The target is a Fur family transcriptional regulator from Acaryochloris.

Target sequence: MQQQADKIIQTLKSKGVRVTPQRFAVYADLLARSDHPTAEQISSHFNQDVPTSSQATIYKTLQALRDVGLVREVLLEEGVCRYDANIDPHHHFRCQSCSEVEDIAWEQFQTPNFQGLRPGLQVNHYELTLHGYCDRCQSA

Starting minibinder sequence: MIVTVTLPDGEEVTARVRVRRDRPTIRLIYLNPDRPEYLVIWATPDSVEAITFVGDDPERLTVRVER

In silico complex, binder last:
């Protein structure tokens, strides 16, 4: 019994999303990845051999998945929207040379002390993005 | 690998799939405007599955693999 595809279908149905081939395929692809692709990279993946889905269809599929909370937008640099199917809290490392992005487990850092913030601010969520150089780019 | 999928009407579709060791490969193949319209292939080094959708319901298809 193929359990991973059934789990994906059940998840889509549980969110009230009509299960289409594009929604299944895009969500399944994002679940299998950790590189936080852009919409253009997702489109290139699915169209690499033969044009299969328009870029507009890929974008609409991503919006549908985001709207129900299965996918989130990750904004690690200006003008570049990336996508992640891992909606559990976590942090990121971005290499400033190769632009690769790596997930960092939430528990690797202690919660910052927010008591120094202006009293009128209510903090509901935070995440850390670390910028630096990966080992491949340091040895070059 | 070469993946051959038998459609519900008995017609076969062949696709070349680059298999990765670190993650599944998901392919979406446009068949035609008639139904089924699309084919999804899910491939790992150890298994290959092909799925199409009738409405909201998946239909698993027979797959033959040449590595």
């Amino acid at each position: 019994m193929q359990q991973q595809a059934d789990k994906i279908i059940q998840t889509l149905k549980s969110k009230g999303v009509r299960v289409t081939p594009q929604r299944f395929a895009v969500y399944a692809d994002l679940l299998a990845r950790s590189d936080h692709p852009t919409a253009e990279q997702i489109s290139s993946h699915f169209n690499q051999d033969v044009p299969t889905s328009s870029q507009a269809t890929i974008y609409k599929t991503l919006q549908a998945l985001r709207d129900v909370g299965l996918v989130r937008e990750v904004l690690l640099e200006e003008g570049v929207c990336r996508y992640d199917a891992n909606i559990d809290p976590h942090h990121h490392f971005r290499c400033q040379s190769c632009s690769e992005v790596e997930d960092i487990a939430w528990e690797q850092f202690q919660t910052p002390n927010f008591q120094g913030l202006r009293p009128g601010l209510q903090v509901n969520h935070y995440e850390l993005t670390l910028h630096g150089y990966c080992d491949r780019c340091q040895s070059a | 690998m070469i993946v051959t999928v038998t459609l519900p009407d008995g017609e076969e579709v062949t696709a070349r799939v680059r298999v990765r060791r670190d993650r599944p490969t998901i392919r979406l193949i446009y068949l035609n405007p008639d139904r089924p319209e699309y084919l999804v292939i899910w491939a790992t080094p150890d298994s290959v599955e092909a799925i199409t959708f009738v409405g909201d319901d998946p239909e698993r298809l027979t797959v033959r693999v040449e590595r």

All structures and effects on binding described here are computed predictions, and none has been measured in an experiment.

## Mutant 1

The binder changes from R to H at position 16 and F to Y at position 53, and ranks lower than the starting design. Position 16 only grazes target D49 either way. F53, on strand 5, lies against target I9, V19, P21 and F24, whereas tyrosine gains T20 but loses I9 and F24. Its hydroxyl may suit this largely nonpolar patch poorly.

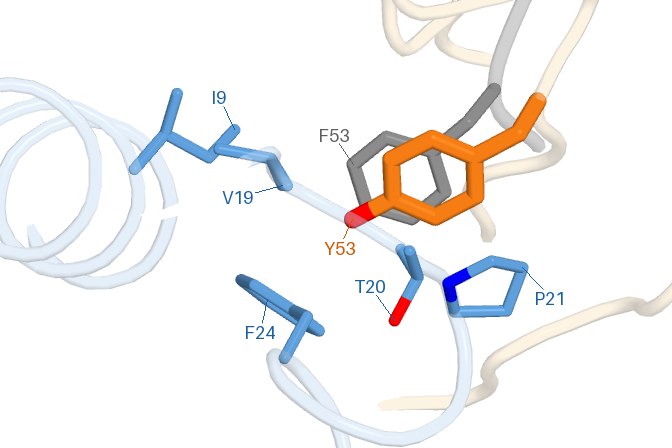
F to Y at position 53 near target I9, V19, P21 and F24, with the old side chain gray, the new one orange and target residues blue. Each close-up shows one of several predicted models, with close polar atoms joined by dashes; the text follows the consensus of the predictions, so the two can differ.

## Mutant 2

P to M at position 24 and D to A at position 56 make the starting design a far poorer predicted binder. Both are loop positions: P24 rests on target A32, and D56 forms a salt bridge with target R18. The mutant cannot be placed reliably, perhaps because it gives up both proline's rigidity and a charge pair.

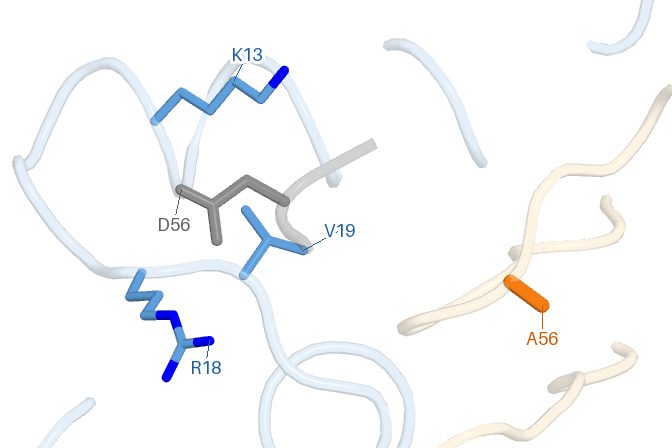
D to A at position 56, laid onto the earlier design's pose, near target K13, R18 and V19.

## Mutant 3

With R to W at position 27, D to M at position 56 and R to E at position 60, the modelled interaction gets much weaker. The original residues form salt bridges with target D49, R18 and D6, respectively. No dependable pose emerges, plausibly because these pairings are removed and E60 could repel target D6.

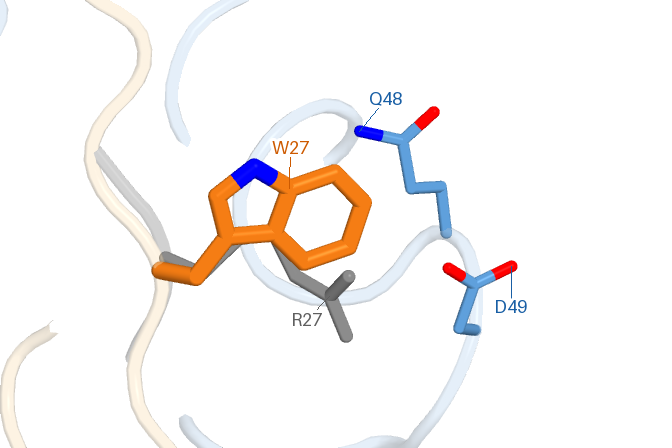
R to W at position 27 beside target Q48 and D49.

## Mutant 4

Y to R at position 30, N to D at position 32 and P to I at position 58 are together predicted to be advantageous. On strand 6, I58 keeps proline's contact with target I9 and also reaches V19. R30 largely gives up tyrosine's contact with target T52, and position 32 has no lasting contact. Better nonpolar coverage may explain the gain, though no mutation is tested alone. All three carry forward in the best design so far.

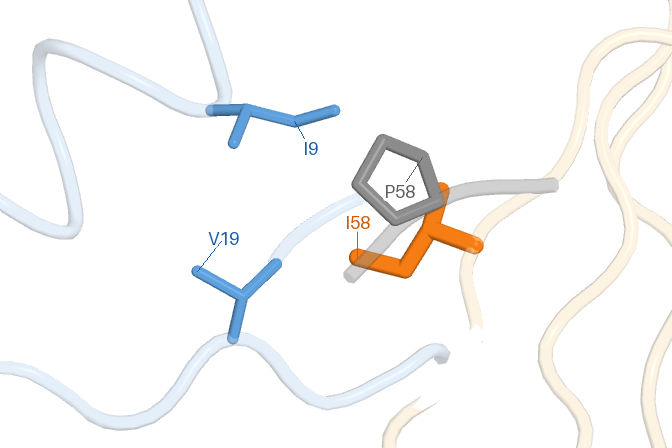
P to I at position 58 beside target I9 and V19.

## Mutant 5

This mutant carries L to M at position 28, I to T at position 29 and E to P at position 49. It ranks far below the best design so far, and its placement is uncertain. L28, on strand 3, normally nestles among target P21, Q22, A25, F46 and T52, while I29 and E49 are marginal. Methionine may fit that site less well, or proline may disrupt strand 5.

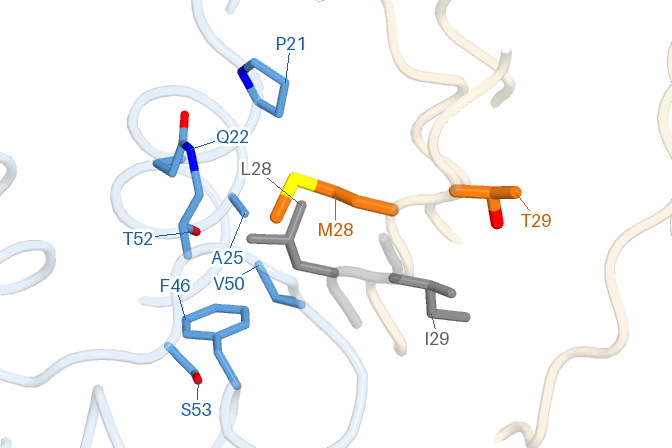
L to M at position 28 and I to T at position 29 near target P21, A25, F46 and T52.

## Mutant 6

I to V at position 26 and L to T at position 28 are predicted to be severely damaging. Binder I26 covers target A25, A28, D29 and F46, and its backbone hydrogen-bonds to target H45. Shortening both side chains probably leaves the helical surface around target A25 underfilled, although no reliable pose is available to show it.

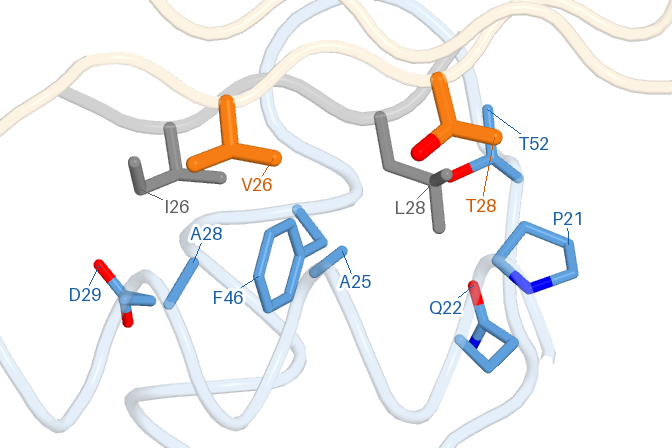
I to V at position 26 and L to T at position 28 near target P21, A25, A28 and F46.

## Mutant 7

V to A at position 5 and E to R at position 11 give a better predicted binder. These positions, on strands 1 and 2, make no persistent target contact before or after, so the interface does not explain the result. Both mutations join the best design so far.

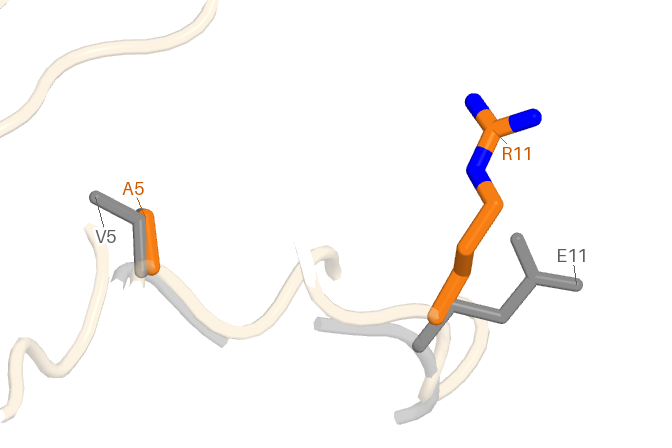
V to A at position 5 and E to R at position 11, with no target residue close enough to draw.

## Mutant 8

After R to V at position 23 and V to P at position 40, the design is markedly inferior by the score. V23 keeps target A32 but loses R33 and the salt bridge to D35. P40 still meets target F24 and adds P21, yet the hydrogen bonds from binder L28 to target T52 and binder Y38 to target Q22 vanish. Proline lacks a backbone NH and may distort strand 4.

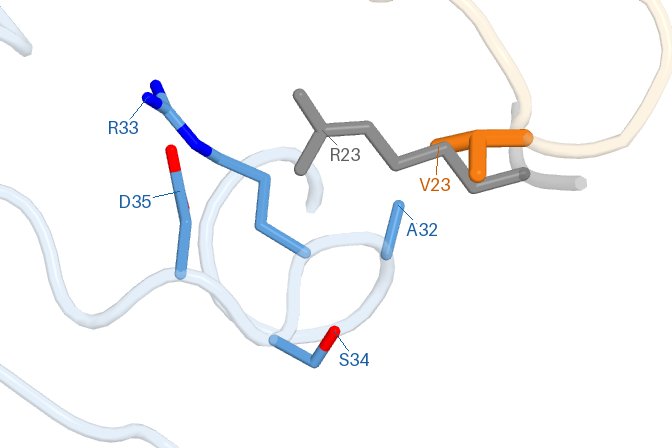
R to V at position 23 near target A32, R33 and D35.

## Mutant 9

The mutations are R to Q at position 23, W to Y at position 42 and F to M at position 53, and the design ranks lower. Q23 loses the salt bridge to target D35. Y42 retains target Q4, I8 and A28, and M53 gains target V19, but both let go of target F24. Leaving that aromatic ring less covered may contribute.

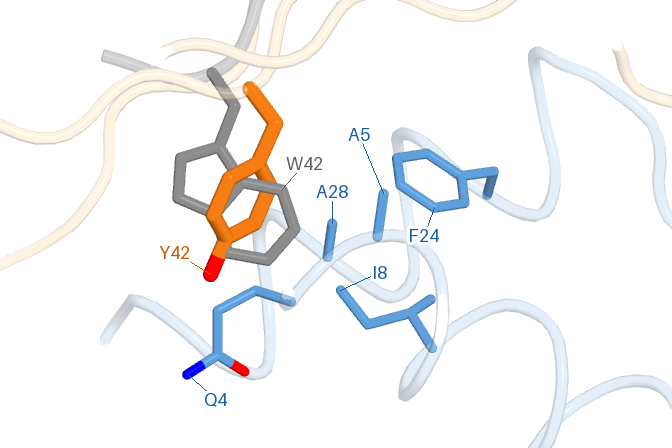
W to Y at position 42 near target Q4, I8, F24 and A28.

## Mutant 10

Combining P to M at position 24, L to S at position 28 and E to N at position 49 makes the modelled interaction far weaker. No trustworthy pose is found. Small, polar serine is unlikely to replace leucine against target P21, A25 and F46. The contacts of binder P24 with target A32, and binder E49 with target M1 and Q2, are also at stake.

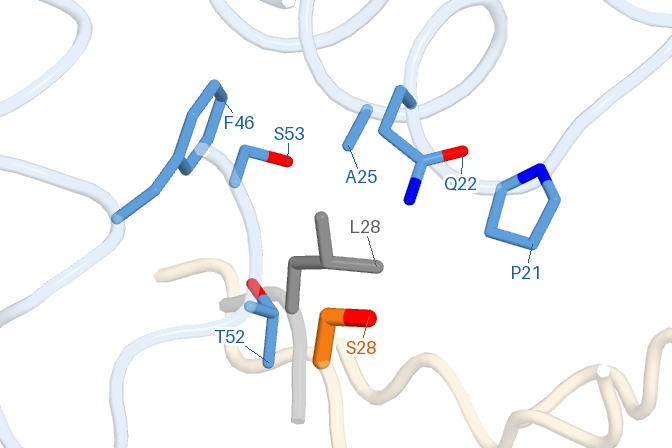
L to S at position 28 near target P21, A25, F46 and T52.

## Mutant 11

I to A at position 26, F to Q at position 53 and D to E at position 56 yield a poorer predicted binder. A26 keeps the backbone hydrogen bond to target H45 but none of isoleucine's packing. Q53 loses target F24, and E56, although still acidic, no longer forms the salt bridge with target R18. Keeping a charge does not guarantee keeping its geometry.

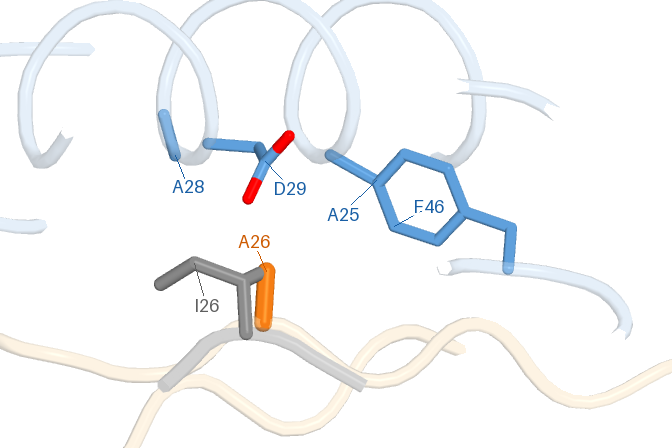
I to A at position 26 near target A25, A28, D29 and F46.

## Mutant 12

With I to L at position 26, Y to A at position 38 and V to E at position 40, the design ranks much lower. L26 holds target A25 and F46 but loses A28, D29 and the bond to H45. A38 gives up target T52 and the hydrogen bond to Q22. E40 puts a charge against nonpolar target P21 and F24, where shedding water is probably costly.

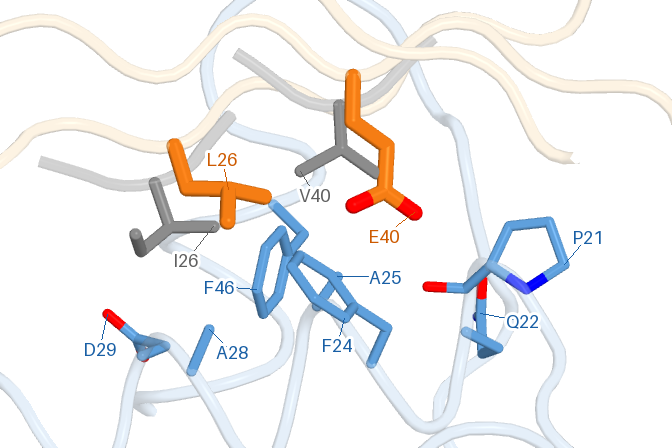
I to L at position 26 and V to E at position 40 near target P21, F24, A25 and F46.

## Mutant 13

I to T at position 26 and I to L at position 29 are predicted to be damaging. Position 29 just brushes target T52 in both forms. Threonine branches like isoleucine and preserves most of its contacts, but it is shorter, more polar and misses target A28, which may account for the decline.

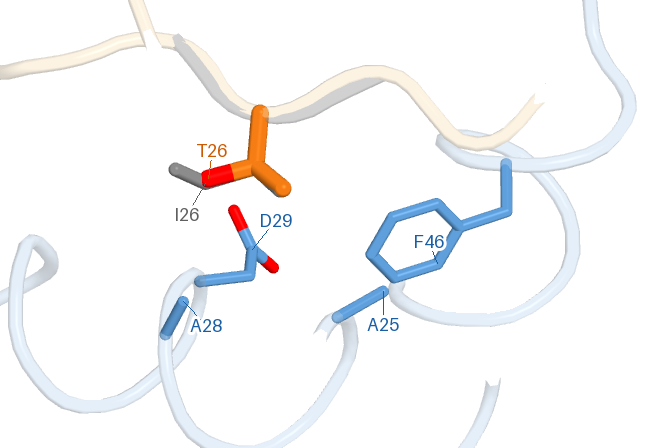
I to T at position 26 near target A25, A28, D29 and F46.

## Mutant 14

Here R to M at position 27, L to F at position 28 and Y to W at position 38 leave the design far inferior by the score. M27 forfeits the salt bridge to target D49. F28 reaches target S53 but loses P21, F46 and the backbone bond to T52, while W38 keeps only target P21. The larger rings appear to fit this region badly.

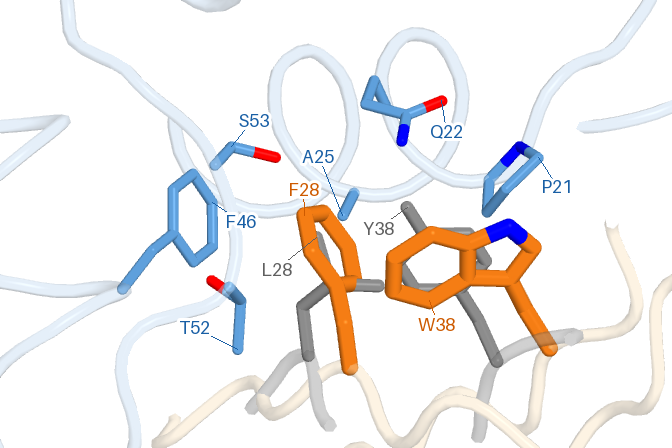
L to F at position 28 and Y to W at position 38 near target P21, Q22, F46 and T52.

## Mutant 15

The modelled interaction weakens sharply with I to K at position 26, I to Y at position 51 and F to V at position 53. The pose is too uncertain to read. Lysine brings charge to a mostly nonpolar site by target A25 and F46, and the other mutations reshape side chains that both lie on target F24.

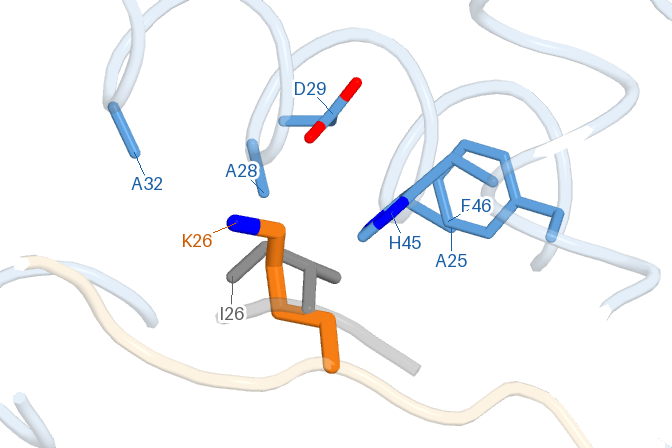
I to K at position 26 near target A25, D29, H45 and F46.

## Mutant 16

R to V at position 23, R to L at position 30 and F to W at position 53 are predicted to be tolerated, with about the same rank. V23 again loses the salt bridge to target D35, while L30 settles against target T52. W53 keeps target T20, P21 and F24 and adds a hydrogen bond to the backbone of V19. Gains may offset losses, but the result also points toward proline as the larger problem in mutant 8. The best design so far is unchanged.

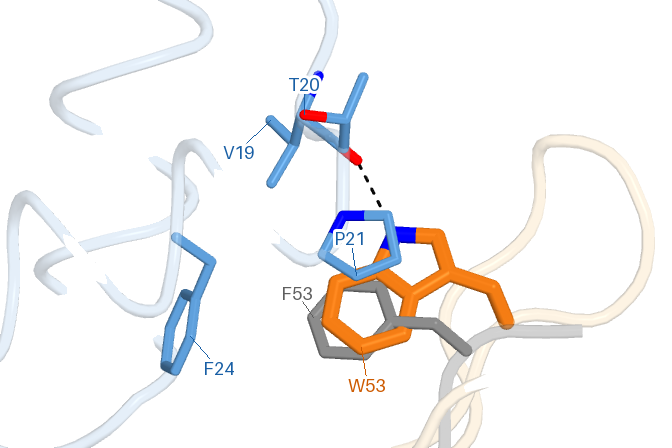
F to W at position 53 near target V19, T20, P21 and F24.

## Mutant 17

Pairing I to T at position 26 with R to Y at position 60 produces a design that ranks lower. Y60 trades the salt bridge with target D6 for hydrogen bonds to D6 and the Q2 backbone, and touches target A5. T26 again misses target A28. Its presence in mutant 13 as well casts suspicion on threonine, without isolating it.

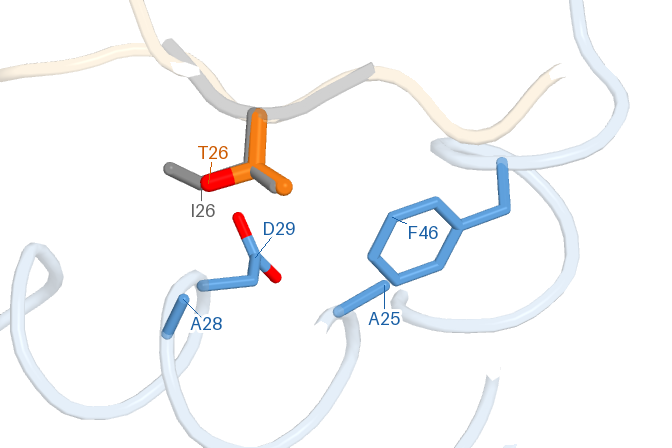
I to T at position 26 beside target A25, A28, D29 and F46.

## Mutant 18

L to I at position 28, I to R at position 58 and R to K at position 60 make a poorer predicted binder. I28 loses target T52, including the backbone bond, and binder I26 loses its bond to target H45. R58 still touches target I9 and V19 but brings positive charge near K13, which may repel it. K60 preserves the salt bridge to target D6.

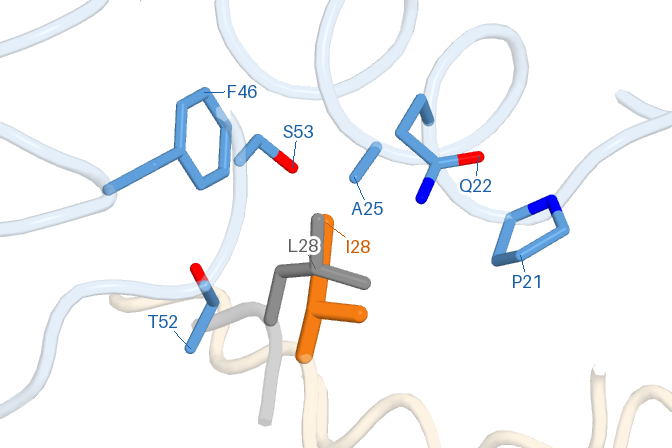
L to I at position 28 near target P21, A25, F46 and T52.

## Mutant 19

With I to S at position 29, W to M at position 42 and E to L at position 49, the modelled interaction gets stronger. Position 29 stays peripheral. M42 releases target Q4, I8 and A28, keeps F24 and gains M1. L49 still lies against target M1 and Q2, without glutamate's hydrogen bond, and binder S47 now touches target M1 too. A nonpolar cluster around that methionine may explain the improvement, and all three mutations are kept.

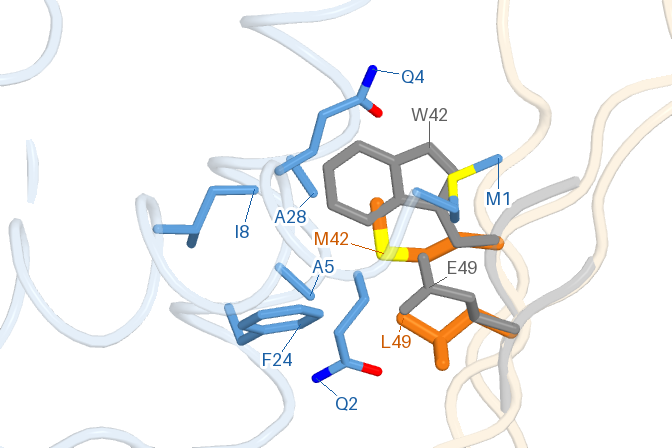
W to M at position 42 and E to L at position 49 near target M1, Q2 and F24.

## The final design

Mutant 19 is the best design overall, combining its own mutations with those of mutants 4 and 7. It ranks far higher than the start, and its interface is predicted with confidence.

Final sequence: MIVTATLPDGREVTARVRVRRDRPTIRLSRLDPDRPEYLVIMATPDSVLAITFVGDDIERLTVRVER

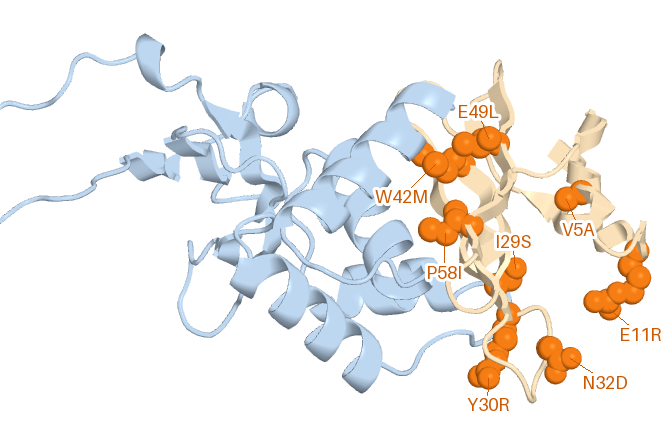
The final complex, with the target pale blue, the binder pale orange and side chains that differ from the start as orange spheres.

## What the target wants

The predictions favor a binder sheet that lays closely fitted nonpolar side chains across target P21, F24, A25 and F46. Binder I26 and L28 appear central, with backbone hydrogen bonds to target H45 and T52. Every mutant altering either ranks lower, even with similar residues, though always alongside other mutations.

Around target F24, the predictions favor nonpolar V40, M42 and I51 with phenylalanine, or possibly tryptophan, at binder position 53. At the edges, they favor binder M42 and L49 by target M1, and binder I58 by target V19. Binder Y38 offers a hydrogen bond to target Q22, and binder D56 a salt bridge to target R18.

The changes to avoid, judging from these combined mutations, are shrinking or reshaping binder positions 26 and 28, putting charge against the nonpolar patches, introducing proline into the contacting strands and replacing D56.